# Designing a minibinder against an actinobacterial Rieske protein

The target is a Rieske domain-containing protein from Actinomycetota, and the sequence used here may be just one domain of it. Its site is a surface of strands and loops where acidic side chains lie among small nonpolar patches. The binder is a helical protein of 71 residues that meets this surface mainly through its first and third helices.

Target sequence: MSEWVKVADAGDVAEGEINSYTVGTRMVAVANVDGDLQAFDDTCTHQGCSLSEGDLDGTIVECPCHGGRYDVMTGEVVGGPPPEPVDVFDVVEEDGELRILTRDDD

Starting binder sequence: SLPKVMAILRLMVRKSREAIARGEFSEKVIKELVEEAERRFKREGVDEEIARLWLRKLENYLKFHLRRAQQ

All structures and binding outcomes here are computed, not measured. Each round makes one or more substitutions in the incumbent, the best design so far, and is judged against it.

## Helices 1 and 2

Round 1 makes K28E in helix 2 of the binder, where the lysine has no lasting contact with the target. With K28E included, the binder is predicted to track the incumbent closely. The glutamate also stays clear of the target, which probably explains why reversing the charge matters so little. K28 stays.

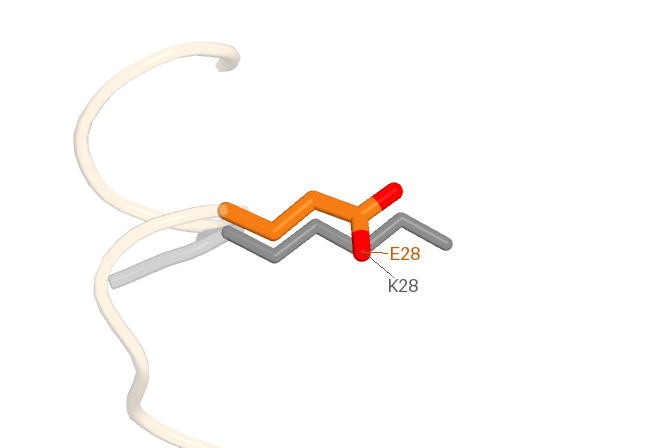
K28E has no target residue near enough to draw; close-ups show the old side chain in gray, the new one in orange and target residues in blue. Only one of the repeated predictions is pictured each time, with dashes for its possible hydrogen bonds; only those that persist from model to model count as bonds in the text.

Round 2 makes M6I in helix 1, where the methionine rests against target T74 and V88. The model reports improved binding, and this design becomes the incumbent. I6 keeps the contact with V88 but not T74, while binder L9 now meets target M73 and binder L2 loosens from V88. A shorter, branched side chain may let helix 1 settle more comfortably against the surface.

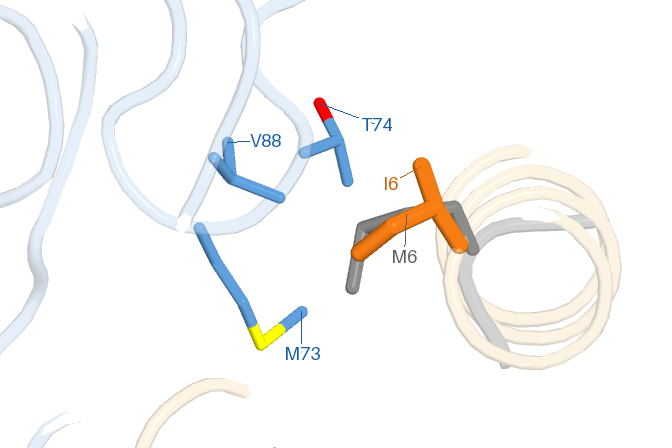
M6I is shown with target M73, T74 and V88.

## Helix 3 and the target's aspartates

Round 3 makes R67M, replacing a binder arginine that forms a salt bridge with target D34. The substitution leaves a far weaker predicted binder and is dropped. Methionine finds no stable partner, binder K57 loses its salt bridge to target D36, and binder F64 comes away from target V33 and D34. The charge pair at position 67 may therefore help hold a longer stretch of the helix in place.

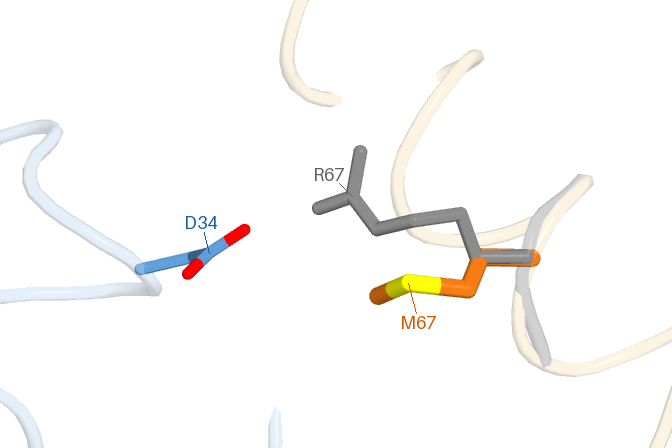
R67M is shown with target D34.

Round 4 combines I6F, V13Y and K57R. Binder I6 lies against target V88, V13 grazes target M73 and T74, and K57 pairs with target D36 while hydrogen bonding to the backbone of target L37. If you make these substitutions, predicted binding drops sharply, so none is kept. The model cannot place the variant reliably. All three side chains grow, which makes crowding plausible, but no single change can be blamed.

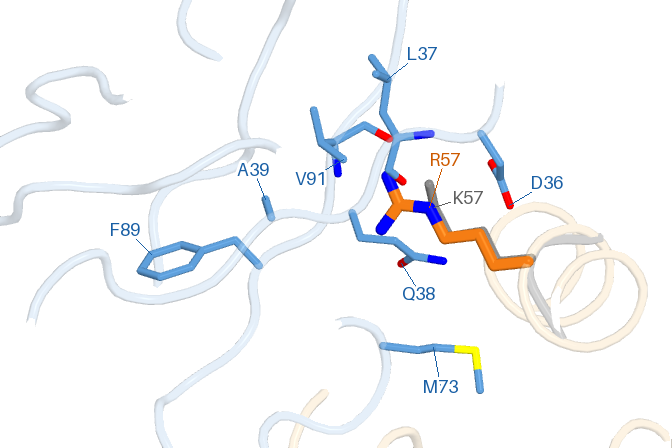
K57R is laid onto the earlier design's pose, near target D36, L37, Q38 and V91.

Round 5 makes R67L, again replacing the partner of target D34. As long as R67L is included, the binder is expected to fall far short of the incumbent, so R67 stays. Leucine holds no contact with the target, and the bridge from binder K57 to target D36 disappears again. The shared result for leucine and methionine suggests that nonpolar bulk cannot stand in for positive charge here.

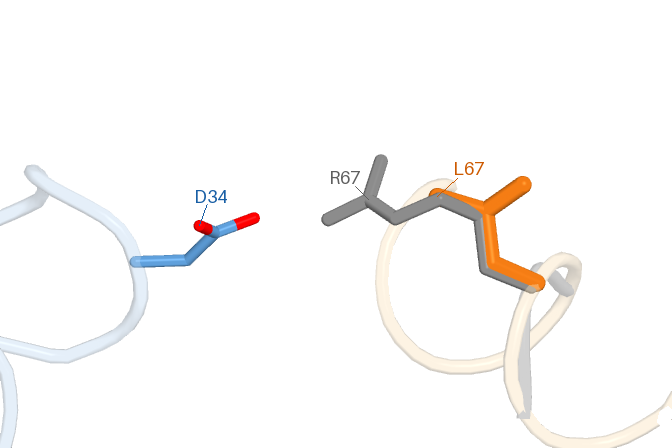
R67L is shown with target D34.

Round 6 makes W54H, where the binder's tryptophan both lies against target D90 and hydrogen bonds to it. The prediction is impaired binding, and W54 stays. Histidine keeps the hydrogen bond but loses the packing. Binder K57 also parts from target D36, and binder F64 from target V33. The broad indole ring probably provides support that a smaller ring cannot, even when the polar contact survives.

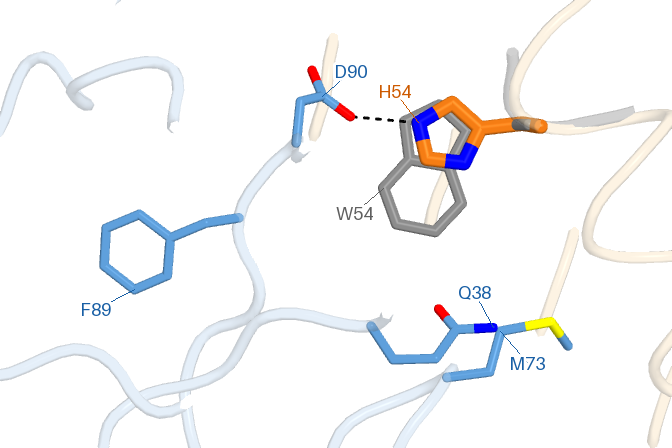
W54H is shown with target Q38, M73, F89 and D90.

## Helix 1 and the surface around target T74

Round 7 makes R10H. The binder's arginine lies along target T74 and E76 and hydrogen bonds to the T74 backbone. R10H leaves a weaker binder in the model and is set aside. Histidine retains only the contact with E76, probably because it is too short to reach the backbone as arginine does.

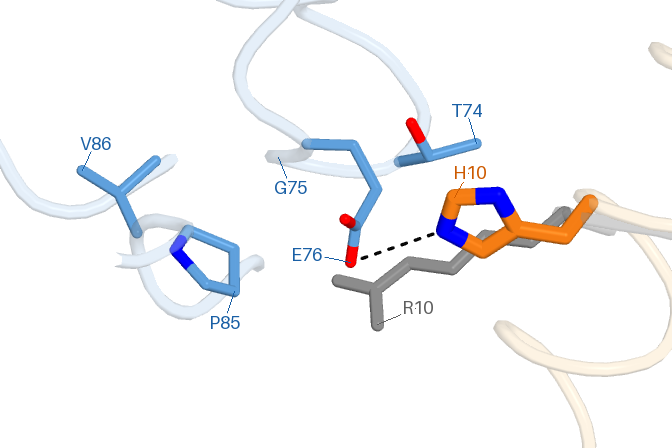
R10H is shown with target T74, G75, E76 and P85.

Round 8 combines R10W, K57E and L58V. Binder R10 contacts target T74 and E76, K57 engages target D36 and L37, and L58 just brushes target M73. If you make all three, computed binding falls steeply, and the incumbent stands. No dependable pose emerges. A glutamate beside D36 would be expected to repel it, though the other substitutions could also contribute.

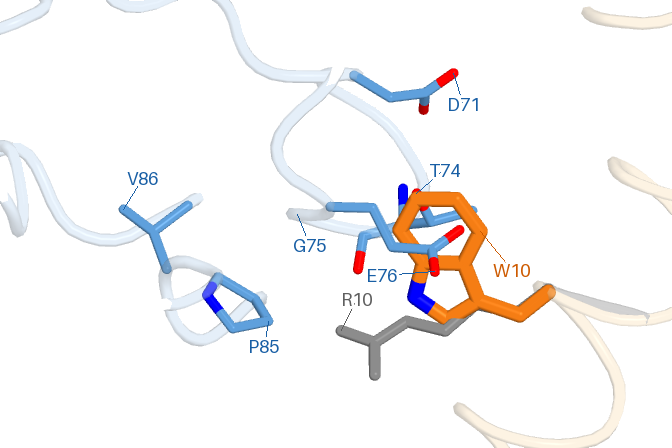
R10W is laid onto the earlier design's pose, near target D71, T74, E76 and P85.

Round 9 makes R17T, at a binder arginine that forms a salt bridge with target D71 in the incumbent. With R17T included, the binder is predicted to underperform, so R17 stays. The short, neutral threonine makes no lasting contact, and binder F64 slips off target V33. Binder R10 gains a salt bridge with target E76, but this apparently does not make up for the losses.

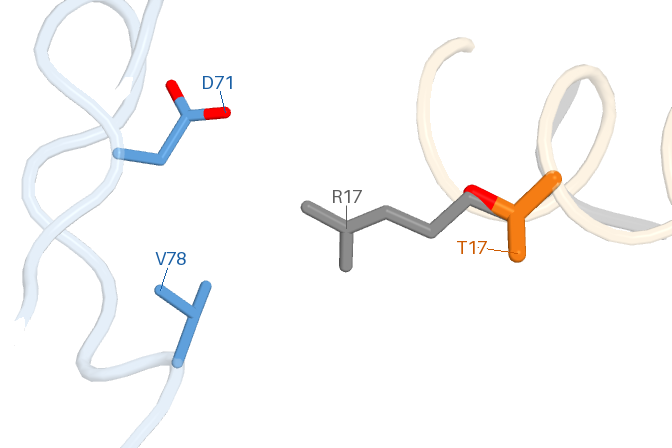
R17T is shown with target D71 and V78.

## Along the length of helix 3

Round 10 combines R56K, R67K and A69L. Of these binder residues, only R67 steadily touches the target, through its bridge to D34. The model reports improved binding, and all three substitutions pass into the new incumbent. K67 preserves the bridge, K56 and L69 stay off the target, and binder F64 loses contact with target D34. These contacts do not explain the gain, and no single substitution can take the credit. Still, beside the methionine and leucine results, the lysine supports the idea that position 67 needs a positive charge.

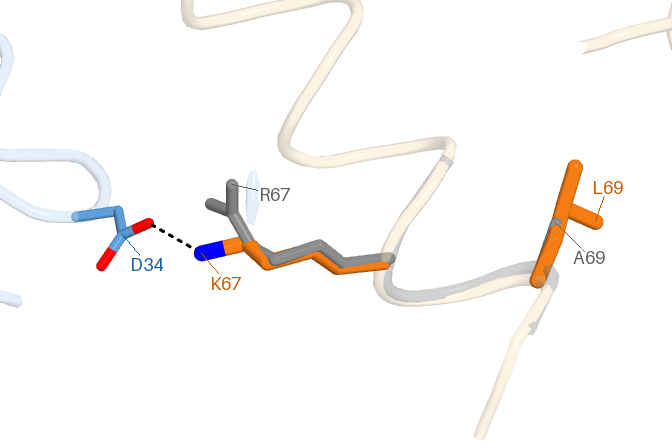
R67K and A69L are shown with target D34.

Round 11 makes I50W, where the binder's isoleucine only skims target W4, D90 and L101. I50W leaves a weaker predicted binder and is not kept. Yet the tryptophan rests on D90 and hydrogen bonds to it, binder I6 reaches target T74, and binder E49 no longer sits near the like charge of target E94. These changes all look favorable and leave the decline unexplained, a warning against judging a design by its contacts alone.

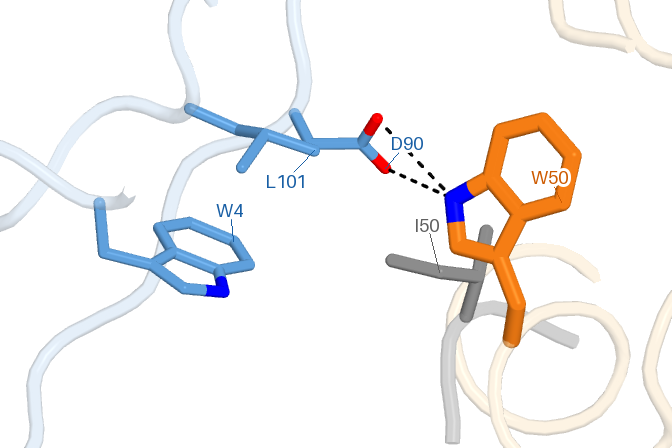
I50W is shown with target W4, D90 and L101.

Round 12 makes K57I alone, replacing the binder lysine that bridges to target D36 and bonds to the L37 backbone. If you make this substitution, predicted binding goes far down, so K57 stays. The model finds no trustworthy placement for the variant. Isoleucine has neither a charge nor a side-chain hydrogen bond donor, so it probably leaves the target's oxygen atoms here without a partner.

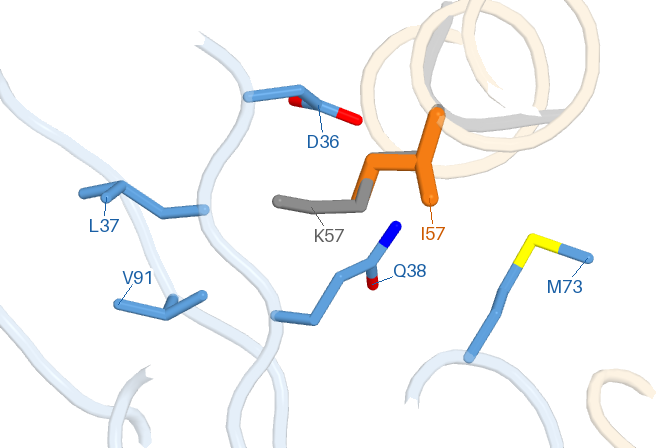
K57I is laid onto the earlier design's pose, near target D36, L37, Q38 and V91.

## The binder's N-terminus and the middle of the site

Round 13 makes L2N in the binder's opening loop, where the leucine lightly touches target V88, F89, D90 and R103. With L2N included, the binder is predicted to outbind the incumbent by a wide margin, and it takes over. The asparagine itself only grazes R103. However, binder S1 now makes a backbone-to-backbone hydrogen bond with target V88 and also bonds to D90, while binder K57 gains a hydrogen bond to the backbone of target V91. The benefit seems indirect: asparagine may let the chain end adopt a shape that fits against the target.

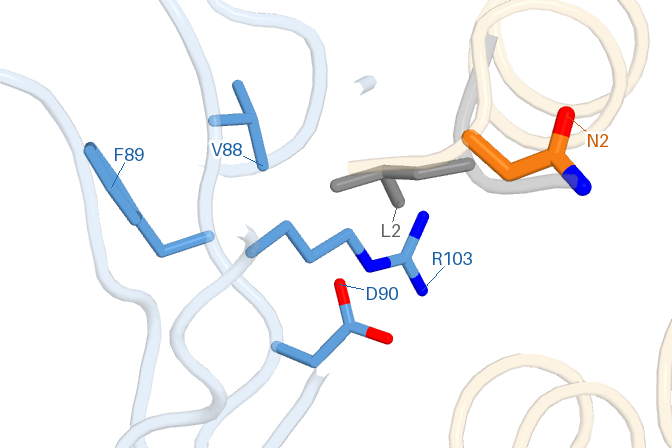
L2N is shown with target V88, F89, D90 and R103.

Round 14 makes K57F. The binder's lysine now pairs with target D36, bonds to the backbones of target L37 and V91, and lies against V91. The prediction is severely impaired binding, and the substitution is discarded. There is no reliable pose to inspect, but an aromatic ring seems no more able than isoleucine to replace the lysine's polar interactions.

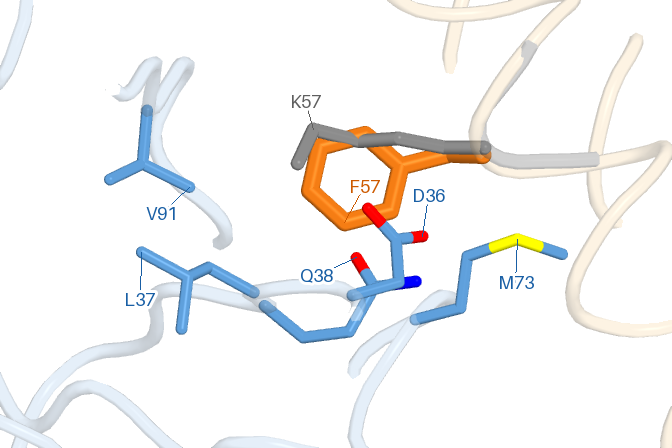
K57F is laid onto the earlier design's pose, near target D36, L37, M73 and V91.

Round 15 combines L9Y, L58Y and Y61M. Binder L9 brushes target M73 and T74, and L58 brushes M73. Binder Y61 sits against target T59, D71 and M73 and hydrogen bonds to D71. The trio leaves a far weaker predicted binder and is dropped. Its position on the target is uncertain. Losing the hydroxyl at 61 or crowding new rings around M73 could each be responsible, and this round cannot separate them.

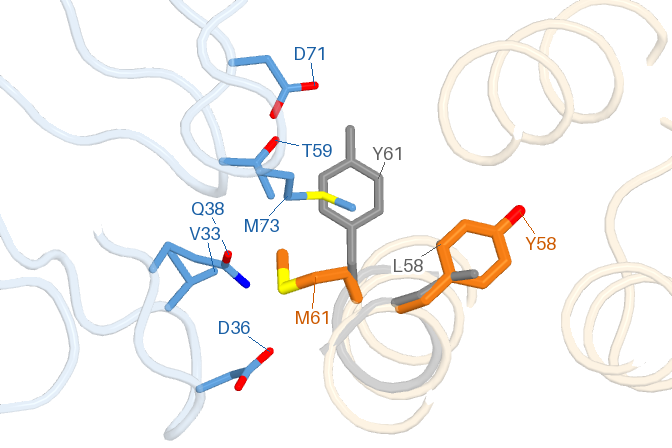
Y61M and L58Y are shown with target residues including T59, D71 and M73.

## Outer and inner faces of the helices

Round 16 makes A7E in helix 1, where the alanine has no regular contact with the target. If you make A7E, modelled binding stays about where it was, and the incumbent is unchanged. The glutamate finds no partner either. As at binder position 28, a negative charge seems tolerable when it is away from the acidic site.

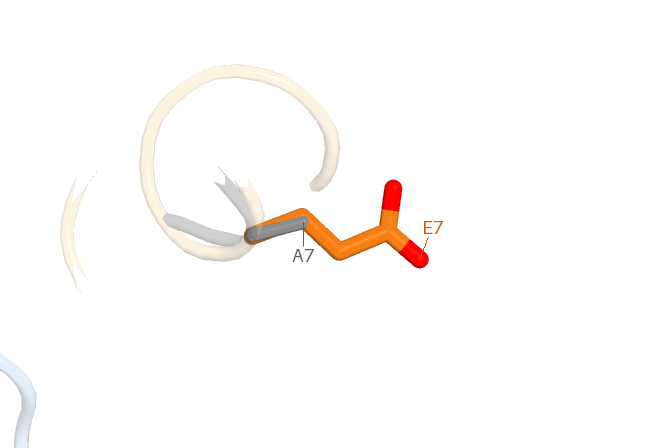
A7E is shown with no target residue close enough to draw.

Round 17 makes F64L in helix 3, where the phenylalanine covers target V33, D34, G58 and T59. With F64L included, the binder is expected to roughly match the incumbent, which keeps its place. Leucine holds on to D34 and G58 only, and binder H65 loses its packing against target T59. A smaller hydrophobic side chain apparently covers enough of this patch.

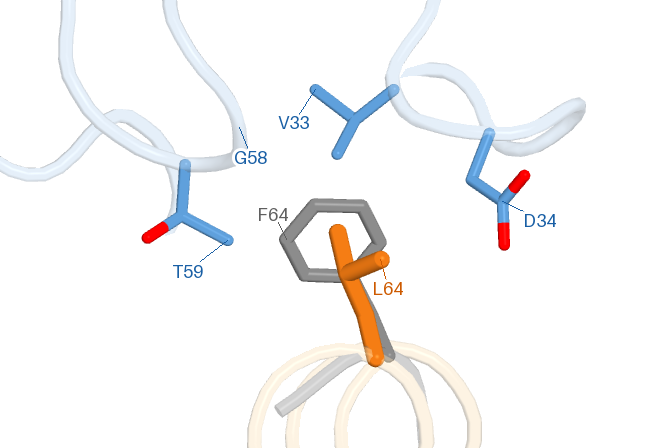
F64L is shown with target V33, D34, G58 and T59.

Round 18 makes K57I in the incumbent that now carries N2, where the lysine engages target V91 as well as D36 and L37. The model reports greatly impaired binding, so K57 stays. Once again the variant cannot be placed with confidence, which suggests that the altered N-terminus cannot compensate for losing this lysine.

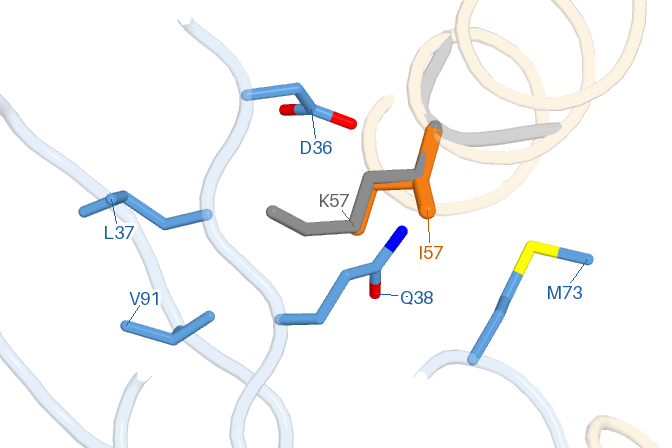
K57I is overlaid on the earlier design's pose, beside target D36, L37, Q38, M73 and V91.

## The whole interface

The best design is the one from round 13. It carries L2N, M6I, R56K, R67K and A69L, and is predicted to bind far better than the starting binder, with a confidently modelled interface.

Final binder sequence: SNPKVIAILRLMVRKSREAIARGEFSEKVIKELVEEAERRFKREGVDEEIARLWLKKLENYLKFHLKRLQQ

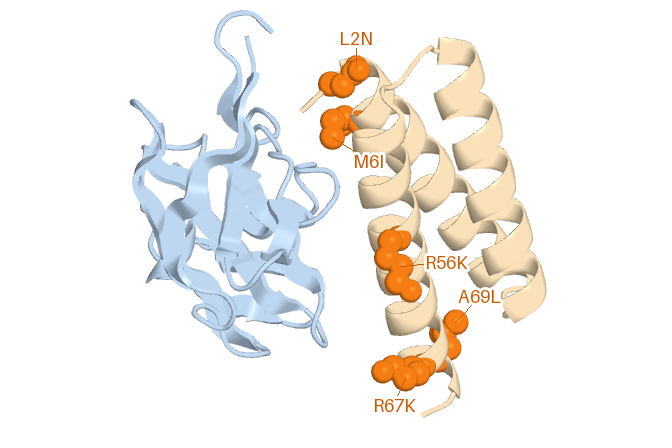
The final complex shows the target in pale blue and the binder in pale orange, with side chains that differ from the start as orange spheres.

The predictions favor a binder that meets this target's aspartates with long, positively charged side chains. Binder position 57 is best served by lysine, which pairs with target D36 and bonds to the backbones of L37 and V91. Position 67 wants lysine or arginine opposite target D34. In helix 1, arginine is favored at 17, near target D71, and at 10, where it reaches the backbone of target T74. Binder R68 pairs with target D57, and binder Y61 and H65 hydrogen bond to target D71 and T59 respectively, although none of these is tested alone.

Around those polar contacts, the predictions favor isoleucine at binder position 6 against target V88, tryptophan at 54 against target D90, and phenylalanine or leucine at 64. Asparagine at position 2 is strongly preferred to leucine, probably because it lets binder S1 bond to the target. Positions 7 and 28, away from the site, accept glutamate. The changes to avoid are nonpolar residues at 57 or 67, histidine at 10 or 54, threonine at 17 and tryptophan at 50. Enlarging several interface side chains at once also looks risky.